# Antibody mutations against a putative snRNP Sm-like protein

A phenylalanine on a loop, bordered by helix and strand residues, was the landmark of this site on a putative snRNP Sm-like protein from the TACK group. The binder was an antibody Fv. All structures and binding effects were predicted computationally, with no experimental measurements.

Target sequence: MSEPATQQLMDSSFGKTVLLVLKGGKTIRGLLKNYDIYLNVVLENAEEVSQDGKSRDLGTIVVRGDNIVIVSPVAQG

Starting antibody: VH: EVQLEESGPELVRPGTSVKISCKASGYTFTSHMIGWVKQRPGHGFEWIGDIIPNSGSTTNNEKFRGKAILTADTSSSTAYMQLSSLTSEDSAVYFCARLLRGGSGPAYWGQGTSVTVSS VL: DIVLTQAAFSNPVTLGASASISCRSSKSASGSSFFNSLYWYLQKPGQSPQLLIYQISNRFSGAPDRFSGSGSGTDFTLRISRVEAEDVGVYYCAQKTITSTTFGGGTKLEIK

The predicted pose of the binder on its target:
């Protein structure tokens, strides 16, 4: 059962761009399209973001919740 | 309570377009997808597509590509479906539905909009 | 494309008896598989569909506890214990993936 605060974060992030930090340190940015109670997510227009400022387009991807270390909303504006 | 109110019945001529509205209330409009479904007598339900209201992003059934365009207006909490180049095969009842959280399946359904295309 | 197969009619049941409605999918679904699962709807005469069961076996808010869903792989069942007159209508299964939603053809529940 996911934590209530985690559920609230995901609900408030729906349809918005989020930043994910994955196990192994990869950083992915994309539009939060789908999520479940296990924090599996679908991101649209996803990009892998490197520290040197380059990004690589990934399209629509599924990320398993067990690979996610951080979920961060991206501020608008 | 979650409510979806669709626009009234449409009697239209072939070759024209129609735009159906779906006004949502009882929840935060941008927190859930809106899906659209066609029902014809004897044909069951056909999924048309889903929209994420705040981004405008859609997932569409290929069968309806070019036929149906989904939009949403967050200021009025209203989703829209425009059907174009109408034929008798487009005569149906069209439902909007709010999906479950996280983009799961349809849960709350509008009352349906009857579209009749006169031949 | 996913195809969901349902018989058009259930066996008639008496009030208070149990009924089962089957749904077979051309593509497996699981309640534990995120973004690929199965749902059950009831459309009563003259009404919009109402969600009964989501993700194979979870009752939706407001669905009576006499409804239960089960199944795995490609075979799924909606069970109705103690059938009541208000249960008359057409029952549809649906399968939703990330890219599609598909409905079964519907099974009409008959009470004798």
């Amino acid at each position: 059962m996911s934590e209530p605060a985690t559920q609230q974060l995901m609900d408030s992030s729906f349809g918005k761009t989020v930043l994910l930090v994955l196990k192994g340190g990869k950083t992915i940015r994309g539009l939060l399209k789908n999520y479940d109670i296990y924090l599996n997510v679908v991101l649209e227009n996803a990009e892998e973001v490197s520290q040197d400022g380059k990004s690589r387009d990934l399209g629509t991807i599924v990320v398993r919740g067990d690979n996610i270390v951080i979920v961060s909303p991206v501020a608008q504006g | 309570e979650v409510q979806l109110e669709e626009s009234g019945p449409e009697l239209v001529r072939p070759g024209t377009s129609v735009k159906i509205s779906c006004k949502a209330s009882g929840y935060t409009f941008t927190s859930h997808m809106i899906g659209w479904v066609k029902q014809r007598p004897g044909h069951g339900f056909e999924w048309i597509g889903d929209i994420i209201p705040n981004s405008g992003s859609t997932t569409n059934n290929e069968k309806f590509r070019g036929k149906a365009i989904l939009t949403a207006d967050t200021s009025s909490s209203t989703a829209y479906m425009q059907l174009s180049s109408l034929t008798s095969e487009d005569s149906a009842v069209y439902f909007c539905a709010r999906l479950l959280r996280g983009g799961s399946g349809p849960a709350y359904w509008g009352q349906g909009t009857s579209v009749t295309v006169s031949s | 494309d996913i195809v969901l197969t349902q018989a058009a009619f259930s066996n008639p049941v008496t009030l208070g008896a149990s009924a089962s409605i089957s749904c077979r999918s051309s593509k497996s679904a699981s309640g534990s598989s995120f973004f690929n699962s199965l749902y059950w709807y009831l459309q009563k005469p003259g009404q919009s569909p109402q969600l009964l069961i989501y993700q194979i076996s979870n009752r939706f808010s407001g669905a009576p506890d006499r409804f239960s869903g089960s199944g795995s792989g490609t075979d799924f069942t909606l069970r109705i214990s103690r059938v009541e007159a208000e249960d008359v209508g057409v029952y549809y299964c649906a399968q939703k993936t990330i890219t599609s939603t598909t409905f079964g053809g519907g099974t009409k529940l008959e009470i004798k």

H: and L: mark heavy- and light-chain residues, numbered sequentially along each chain; unprefixed residues belong to the target. Each round tested a mutation against the parent sequence, the best design up to that point.

## Round 1: H:Gly102Ala

H:Gly102Ala, in CDR-H3, sharply reduced predicted binding. The glycine backbone had hydrogen-bonded to Asn34 and to the backbone of Tyr35. The variant had no reliable pose, suggesting that this close approach left no room for even a methyl group.

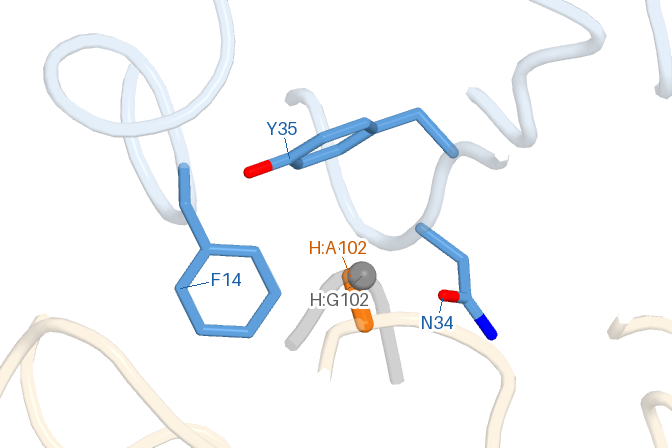
H:Gly102Ala near Phe14, Asn34 and Tyr35, with the old side chain gray, the new one orange and target residues blue. Here and below, any dashes link polar atoms that lie close in one sampled model; the text goes by what most predictions agree on, which may be fewer bonds.

## Round 2: H:Asn54Lys

With H:Asn54Lys in CDR-H2, computed binding went down steeply. Asparagine had hydrogen-bonded to the Phe14 and Gly15 backbones and rested against Gly15. The new complex was uncertain, but lysine was probably too long to reproduce that short-range fit.

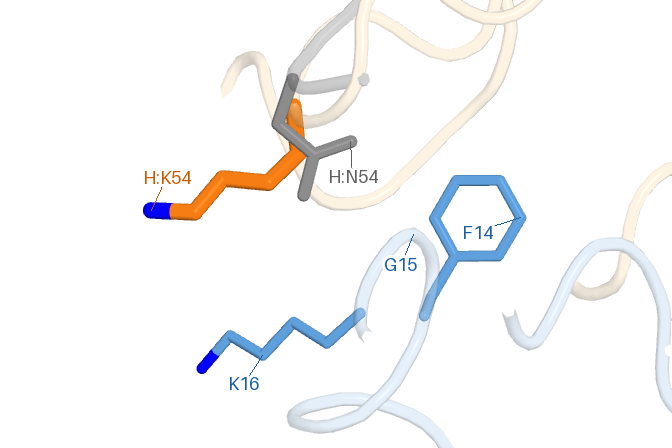
H:Asn54Lys with Phe14, Gly15 and Lys16.

## Round 3: H:Gly102Asn

H:Gly102Asn came out far behind in the prediction. Like alanine, asparagine gave no dependable pose. A polar side chain was no remedy, implying that the bonds to Asn34 and Tyr35 needed glycine's small size or backbone flexibility.

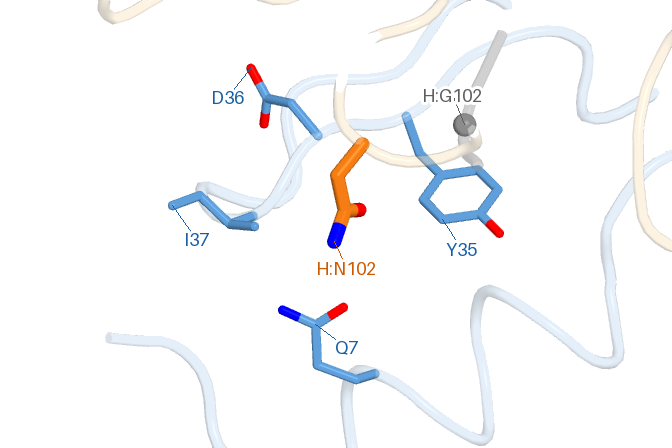
H:Gly102Asn overlaid on the earlier design's pose, with Gln7, Tyr35, Asp36 and Ile37.

## Round 4: L:Phe35Tyr

L:Phe35Tyr, in CDR-L1, was predicted to be deleterious. The phenylalanine had nestled against Asn34, Tyr35, Asp36, Asn40, Val41 and Val42. The variant could not be placed with confidence; its added hydroxyl may have been crowded or left without a hydrogen-bond partner.

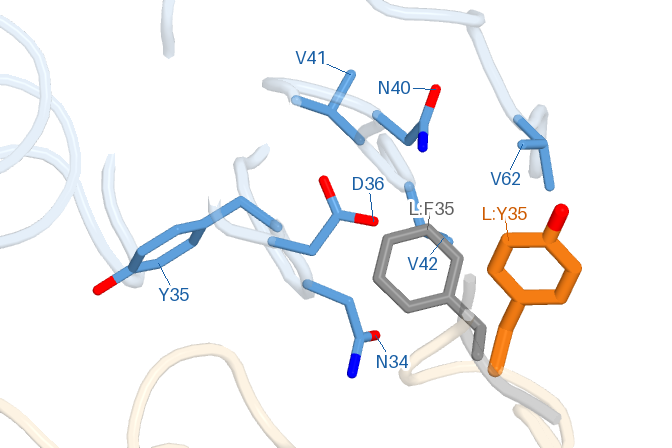
L:Phe35Tyr among Asn34, Tyr35, Asp36, Asn40, Val41, Val42 and Val62.

## Round 5: H:Arg101Tyr

H:Arg101Tyr, in CDR-H3, badly underperformed in silico. Arginine had formed a salt bridge with Asp11 on the helix and a hydrogen bond to Gln7. No trustworthy pose emerged, plausibly because a neutral ring could not replace the charge pairing.

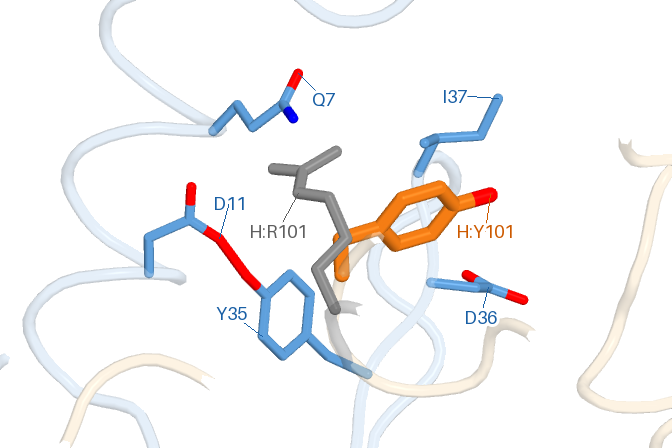
H:Arg101Tyr with Gln7, Asp11, Tyr35, Asp36 and Ile37.

## Round 6: H:Ser31Met

Predicted binding improved with H:Ser31Met in CDR-H1. Serine had only grazed Phe14, whereas the longer methionine lay against Asp11 and Ser12. This added packing apparently outweighed the loss of the H:Asn54 hydrogen bond to the Gly15 backbone. The mutation entered the parent sequence.

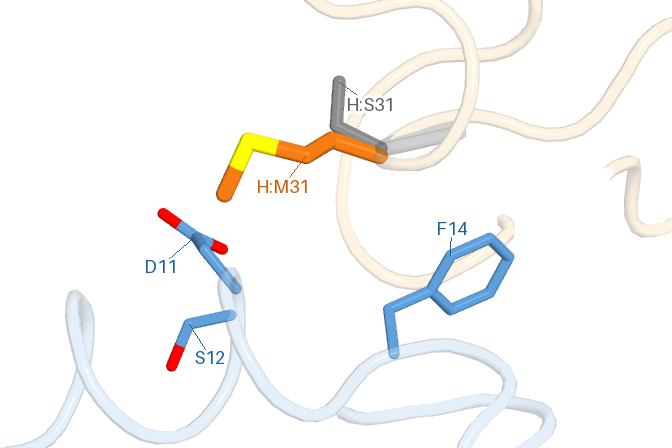
H:Ser31Met beside Asp11, Ser12 and Phe14.

## Round 7: H:Gly103Pro

H:Gly103Pro was predicted to be strongly deleterious. This CDR-H3 glycine had hydrogen-bonded to Asn34 through its backbone, and the variant's placement was unresolved. Proline restricts backbone angles and lacks an amide hydrogen, either of which could have disrupted that contact.

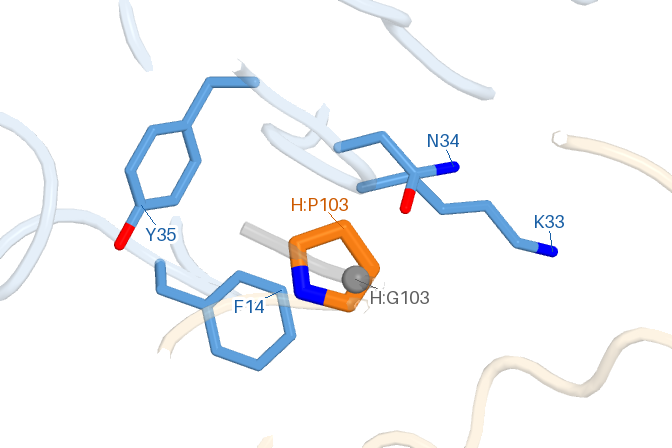
H:Gly103Pro near Phe14, Lys33, Asn34 and Tyr35.

## Round 8: L:Phe35Asn

Computed binding fell heavily with L:Phe35Asn. No credible pose was found, and a small amide presumably could not cover the strand surface from Asn34 to Val42 as the ring had. Together with tyrosine, this pointed to a need for nonpolar bulk of a particular shape.

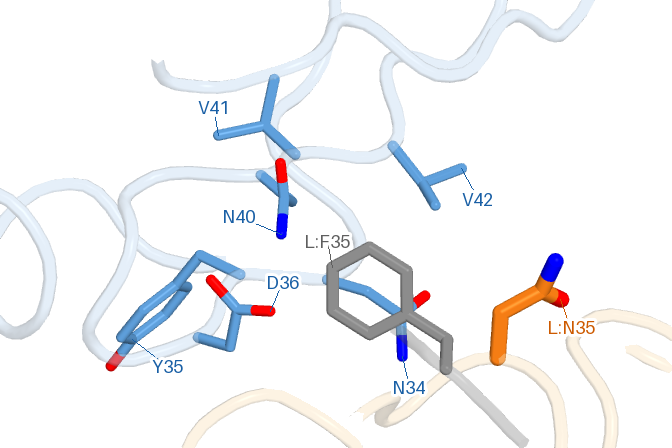
L:Phe35Asn among Asn34, Tyr35, Asp36, Asn40, Val41 and Val42.

## Round 9: L:Phe34Leu

L:Phe34Leu, in CDR-L1, left predicted binding essentially unchanged. Phenylalanine had leaned on Asn40 and Arg64, while leucine met Asp36 instead. The exchange suggested a more forgiving position than its neighbor L:Phe35, but the parent sequence kept phenylalanine.

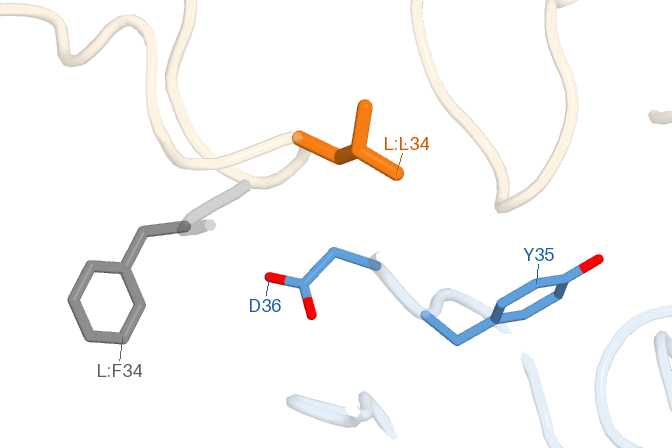
L:Phe34Leu near Tyr35 and Asp36, with the old binder overlaid on the new pose.

## Round 10: H:Ser57Pro

H:Ser57Pro, in CDR-H2, greatly reduced predicted binding. Serine had hydrogen-bonded to Glu44, and the variant gave no convincing complex. Proline could not donate a hydrogen bond to the carboxylate and may also have distorted the loop.

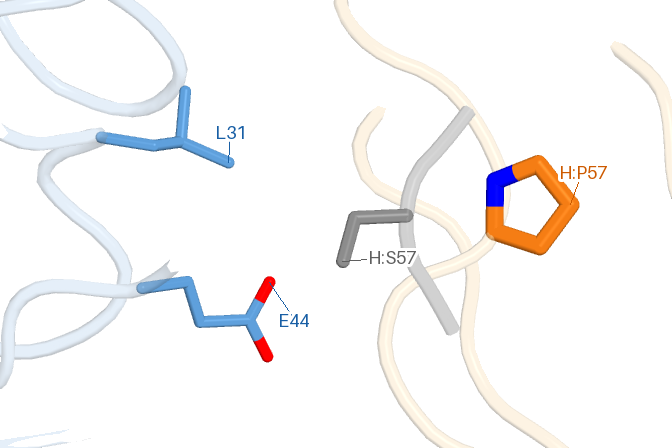
H:Ser57Pro beside Leu31 and Glu44.

## Round 11: H:Arg101Lys

H:Arg101Lys came out ahead in the prediction. Lysine gave up arginine's hydrogen bond to Gln7 but kept the Asp11 salt bridge and also packed against that aspartate. Given the tyrosine result, positive charge seemed to be what mattered, with lysine perhaps fitting more snugly. It was carried forward alongside H:Met31.

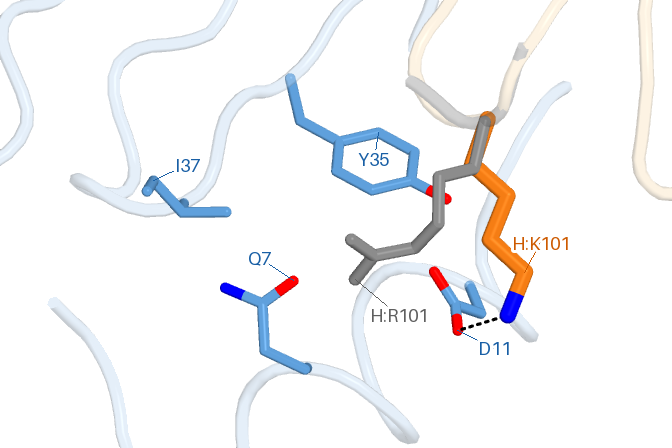
H:Arg101Lys with Gln7, Asp11, Tyr35 and Ile37.

## Round 12: H:Asn54Glu

Computed binding went down with H:Asn54Glu. Glutamate touched Gly15 and Lys16, and H:Met31 regained a lapsed contact with Ser12, but the hydrogen bond to the Phe14 backbone disappeared. Unlike asparagine's amide, a carboxylate cannot donate such a bond, which may have contributed.

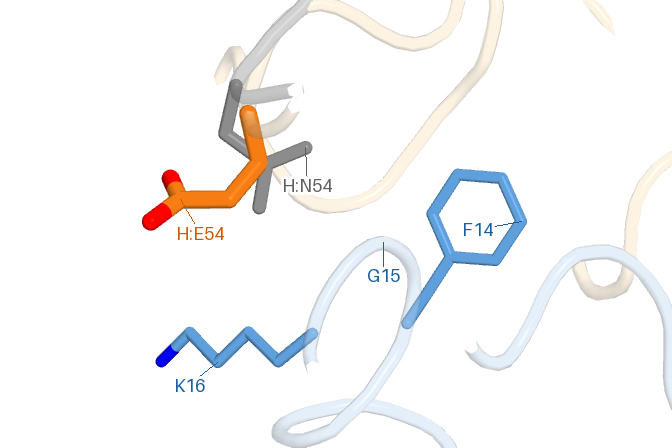
H:Asn54Glu with Phe14, Gly15 and Lys16.

## Round 13: H:Ser55Lys

H:Ser55Lys, in CDR-H2, underperformed the parent sequence in silico. Lysine rested on Leu31 as serine had, but H:Asn54 lost its bond to Phe14 and its contact with Gly15. The larger side chain seemed to unseat its neighbor.

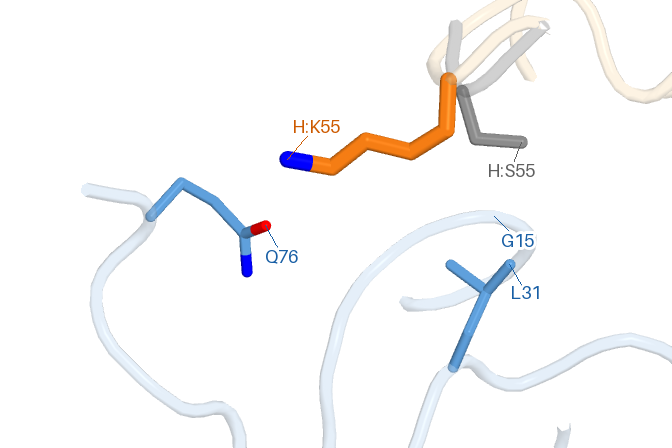
H:Ser55Lys near Gly15, Leu31 and Gln76.

## Round 14: H:His32Phe

Predicted binding was reduced by H:His32Phe in CDR-H1. Histidine and phenylalanine each only brushed the target's Phe14, so the contacts did not explain the decline.

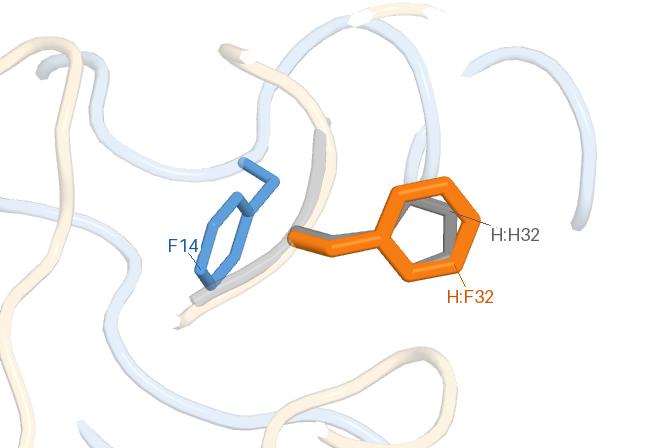
H:His32Phe near Phe14.

## Round 15: H:Asn54Arg

H:Asn54Arg came out behind in the prediction. Arginine preserved the hydrogen bond to the Phe14 backbone, but shifted its packing from Gly15 to Lys16, bringing like charges together. Repulsion may have hurt both arginine and lysine here. Since glutamate also lost ground, the broader preference appeared to be for a short, neutral side chain.

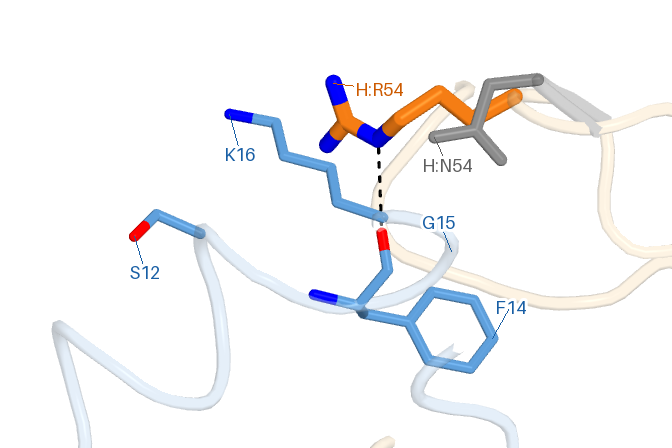
H:Asn54Arg with Ser12, Phe14, Gly15 and Lys16.

## Round 16: L:Lys96Tyr

L:Lys96Tyr, in CDR-L3, was predicted to be severely deleterious. Lysine had made only marginal contact with Asn34, and tyrosine made no lasting target contact. Elsewhere, H:Asp50 gained a salt bridge with Lys33, H:Thr59 a hydrogen bond to Glu44, and L:Phe34 packing on Asn34. However, H:Asn54 no longer packed on Gly15, nor H:Lys101 on Asp11, nor L:Phe35 on Asn34. The damage was therefore probably indirect, through a shifted interface.

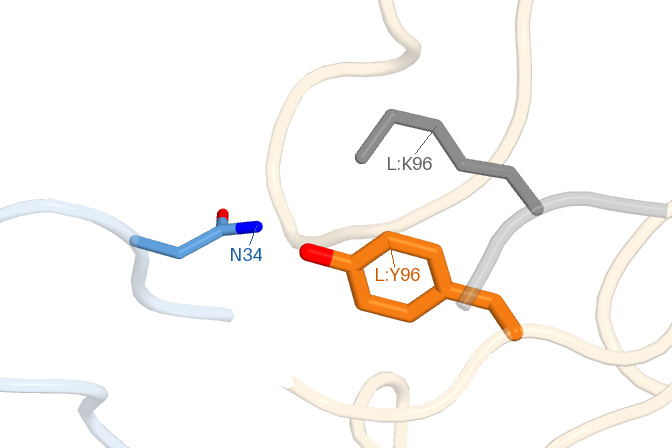
L:Lys96Tyr near Asn34.

## Round 17: H:Met33Ser

H:Met33Ser, in CDR-H1, outperformed the parent sequence in silico. Methionine had packed against Phe14 and Lys33, whereas serine scarcely reached Phe14. Meanwhile, H:Ser57 and the H:Thr58 backbone gained hydrogen bonds to Lys33. Removing bulk may have freed that lysine to engage CDR-H2, and the mutation was retained.

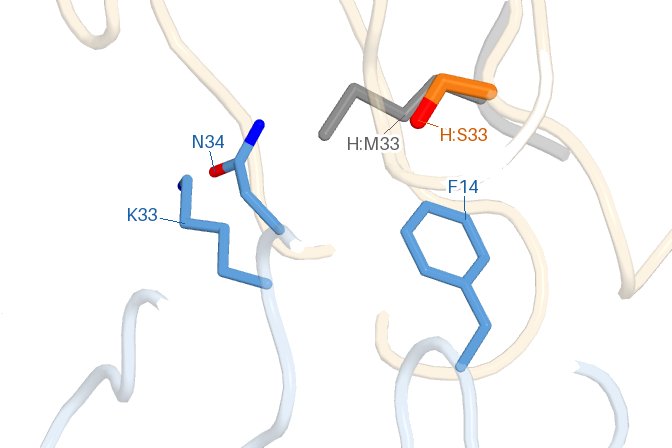
H:Met33Ser with Phe14, Lys33 and Asn34.

## Round 18: H:Ser57Ile

With H:Ser57Ile, computed binding went down. Isoleucine traded serine's hydrogen bonds to Lys33 and Glu44 for packing against Leu31 and Glu44. The H:Thr58 bond to Lys33 and the H:Ser55 contact with Leu31 also vanished. As with proline, losing the hydroxyl between these charged residues was a likely cost, and the parent sequence kept serine.

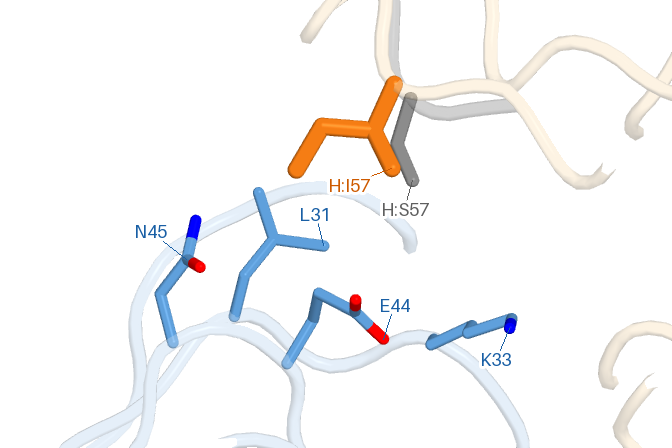
H:Ser57Ile with Leu31, Lys33, Glu44 and Asn45.

## The resulting design

The best design was H:Ser31Met + H:Met33Ser + H:Arg101Lys. Its predicted binding was greatly improved over the starting antibody, and its interface was modelled with confidence.

Final antibody: VH: EVQLEESGPELVRPGTSVKISCKASGYTFTMHSIGWVKQRPGHGFEWIGDIIPNSGSTTNNEKFRGKAILTADTSSSTAYMQLSSLTSEDSAVYFCARLLKGGSGPAYWGQGTSVTVSS VL: DIVLTQAAFSNPVTLGASASISCRSSKSASGSSFFNSLYWYLQKPGQSPQLLIYQISNRFSGAPDRFSGSGSGTDFTLRISRVEAEDVGVYYCAQKTITSTTFGGGTKLEIK

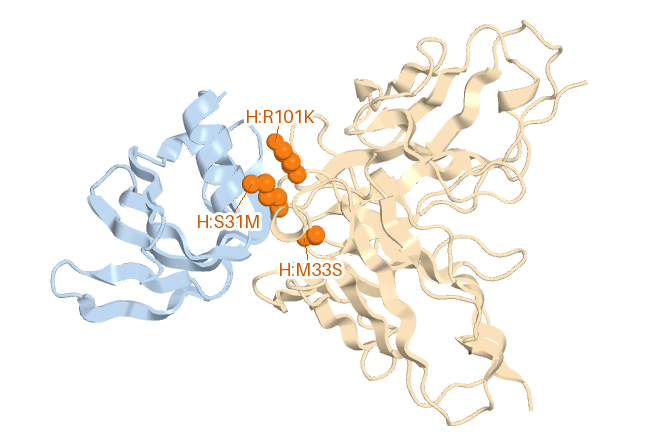
The whole final complex, with the target pale blue, the antibody pale orange and side chains that differ from the start as orange spheres.

## What the target wanted from a binder

Along the strand carrying Asn34 and Tyr35, the predictions favored glycines at H:102 and H:103, bonding through their backbones, and phenylalanine at L:35, spanning to Asn40, Val41 and Val42. L:Ile98 also packed on Val42, though it was never varied. At the helix, they favored a positive charge at H:101 opposite Asp11, preferably lysine, and methionine at H:31 to reach Asp11 and Ser12.

Around CDR-H2, small polar residues fared best in the models: asparagine at H:54 for the Phe14 backbone, serine at H:55 against Leu31, and serine at H:57 between Lys33 and Glu44. Serine at H:33 seemed to leave room for Lys33, which also bonded to H:Thr58 and H:Thr59 and, like Phe14, packed against H:Ile52.

The predictions argued against replacing either contacting glycine, putting long charged residues at H:54 or H:55, removing the H:57 hydroxyl or the H:101 charge, and adding polarity at L:35. Aromatic replacements for H:His32 and L:Lys96 were also disfavored, even though those residues made little direct contact with the target.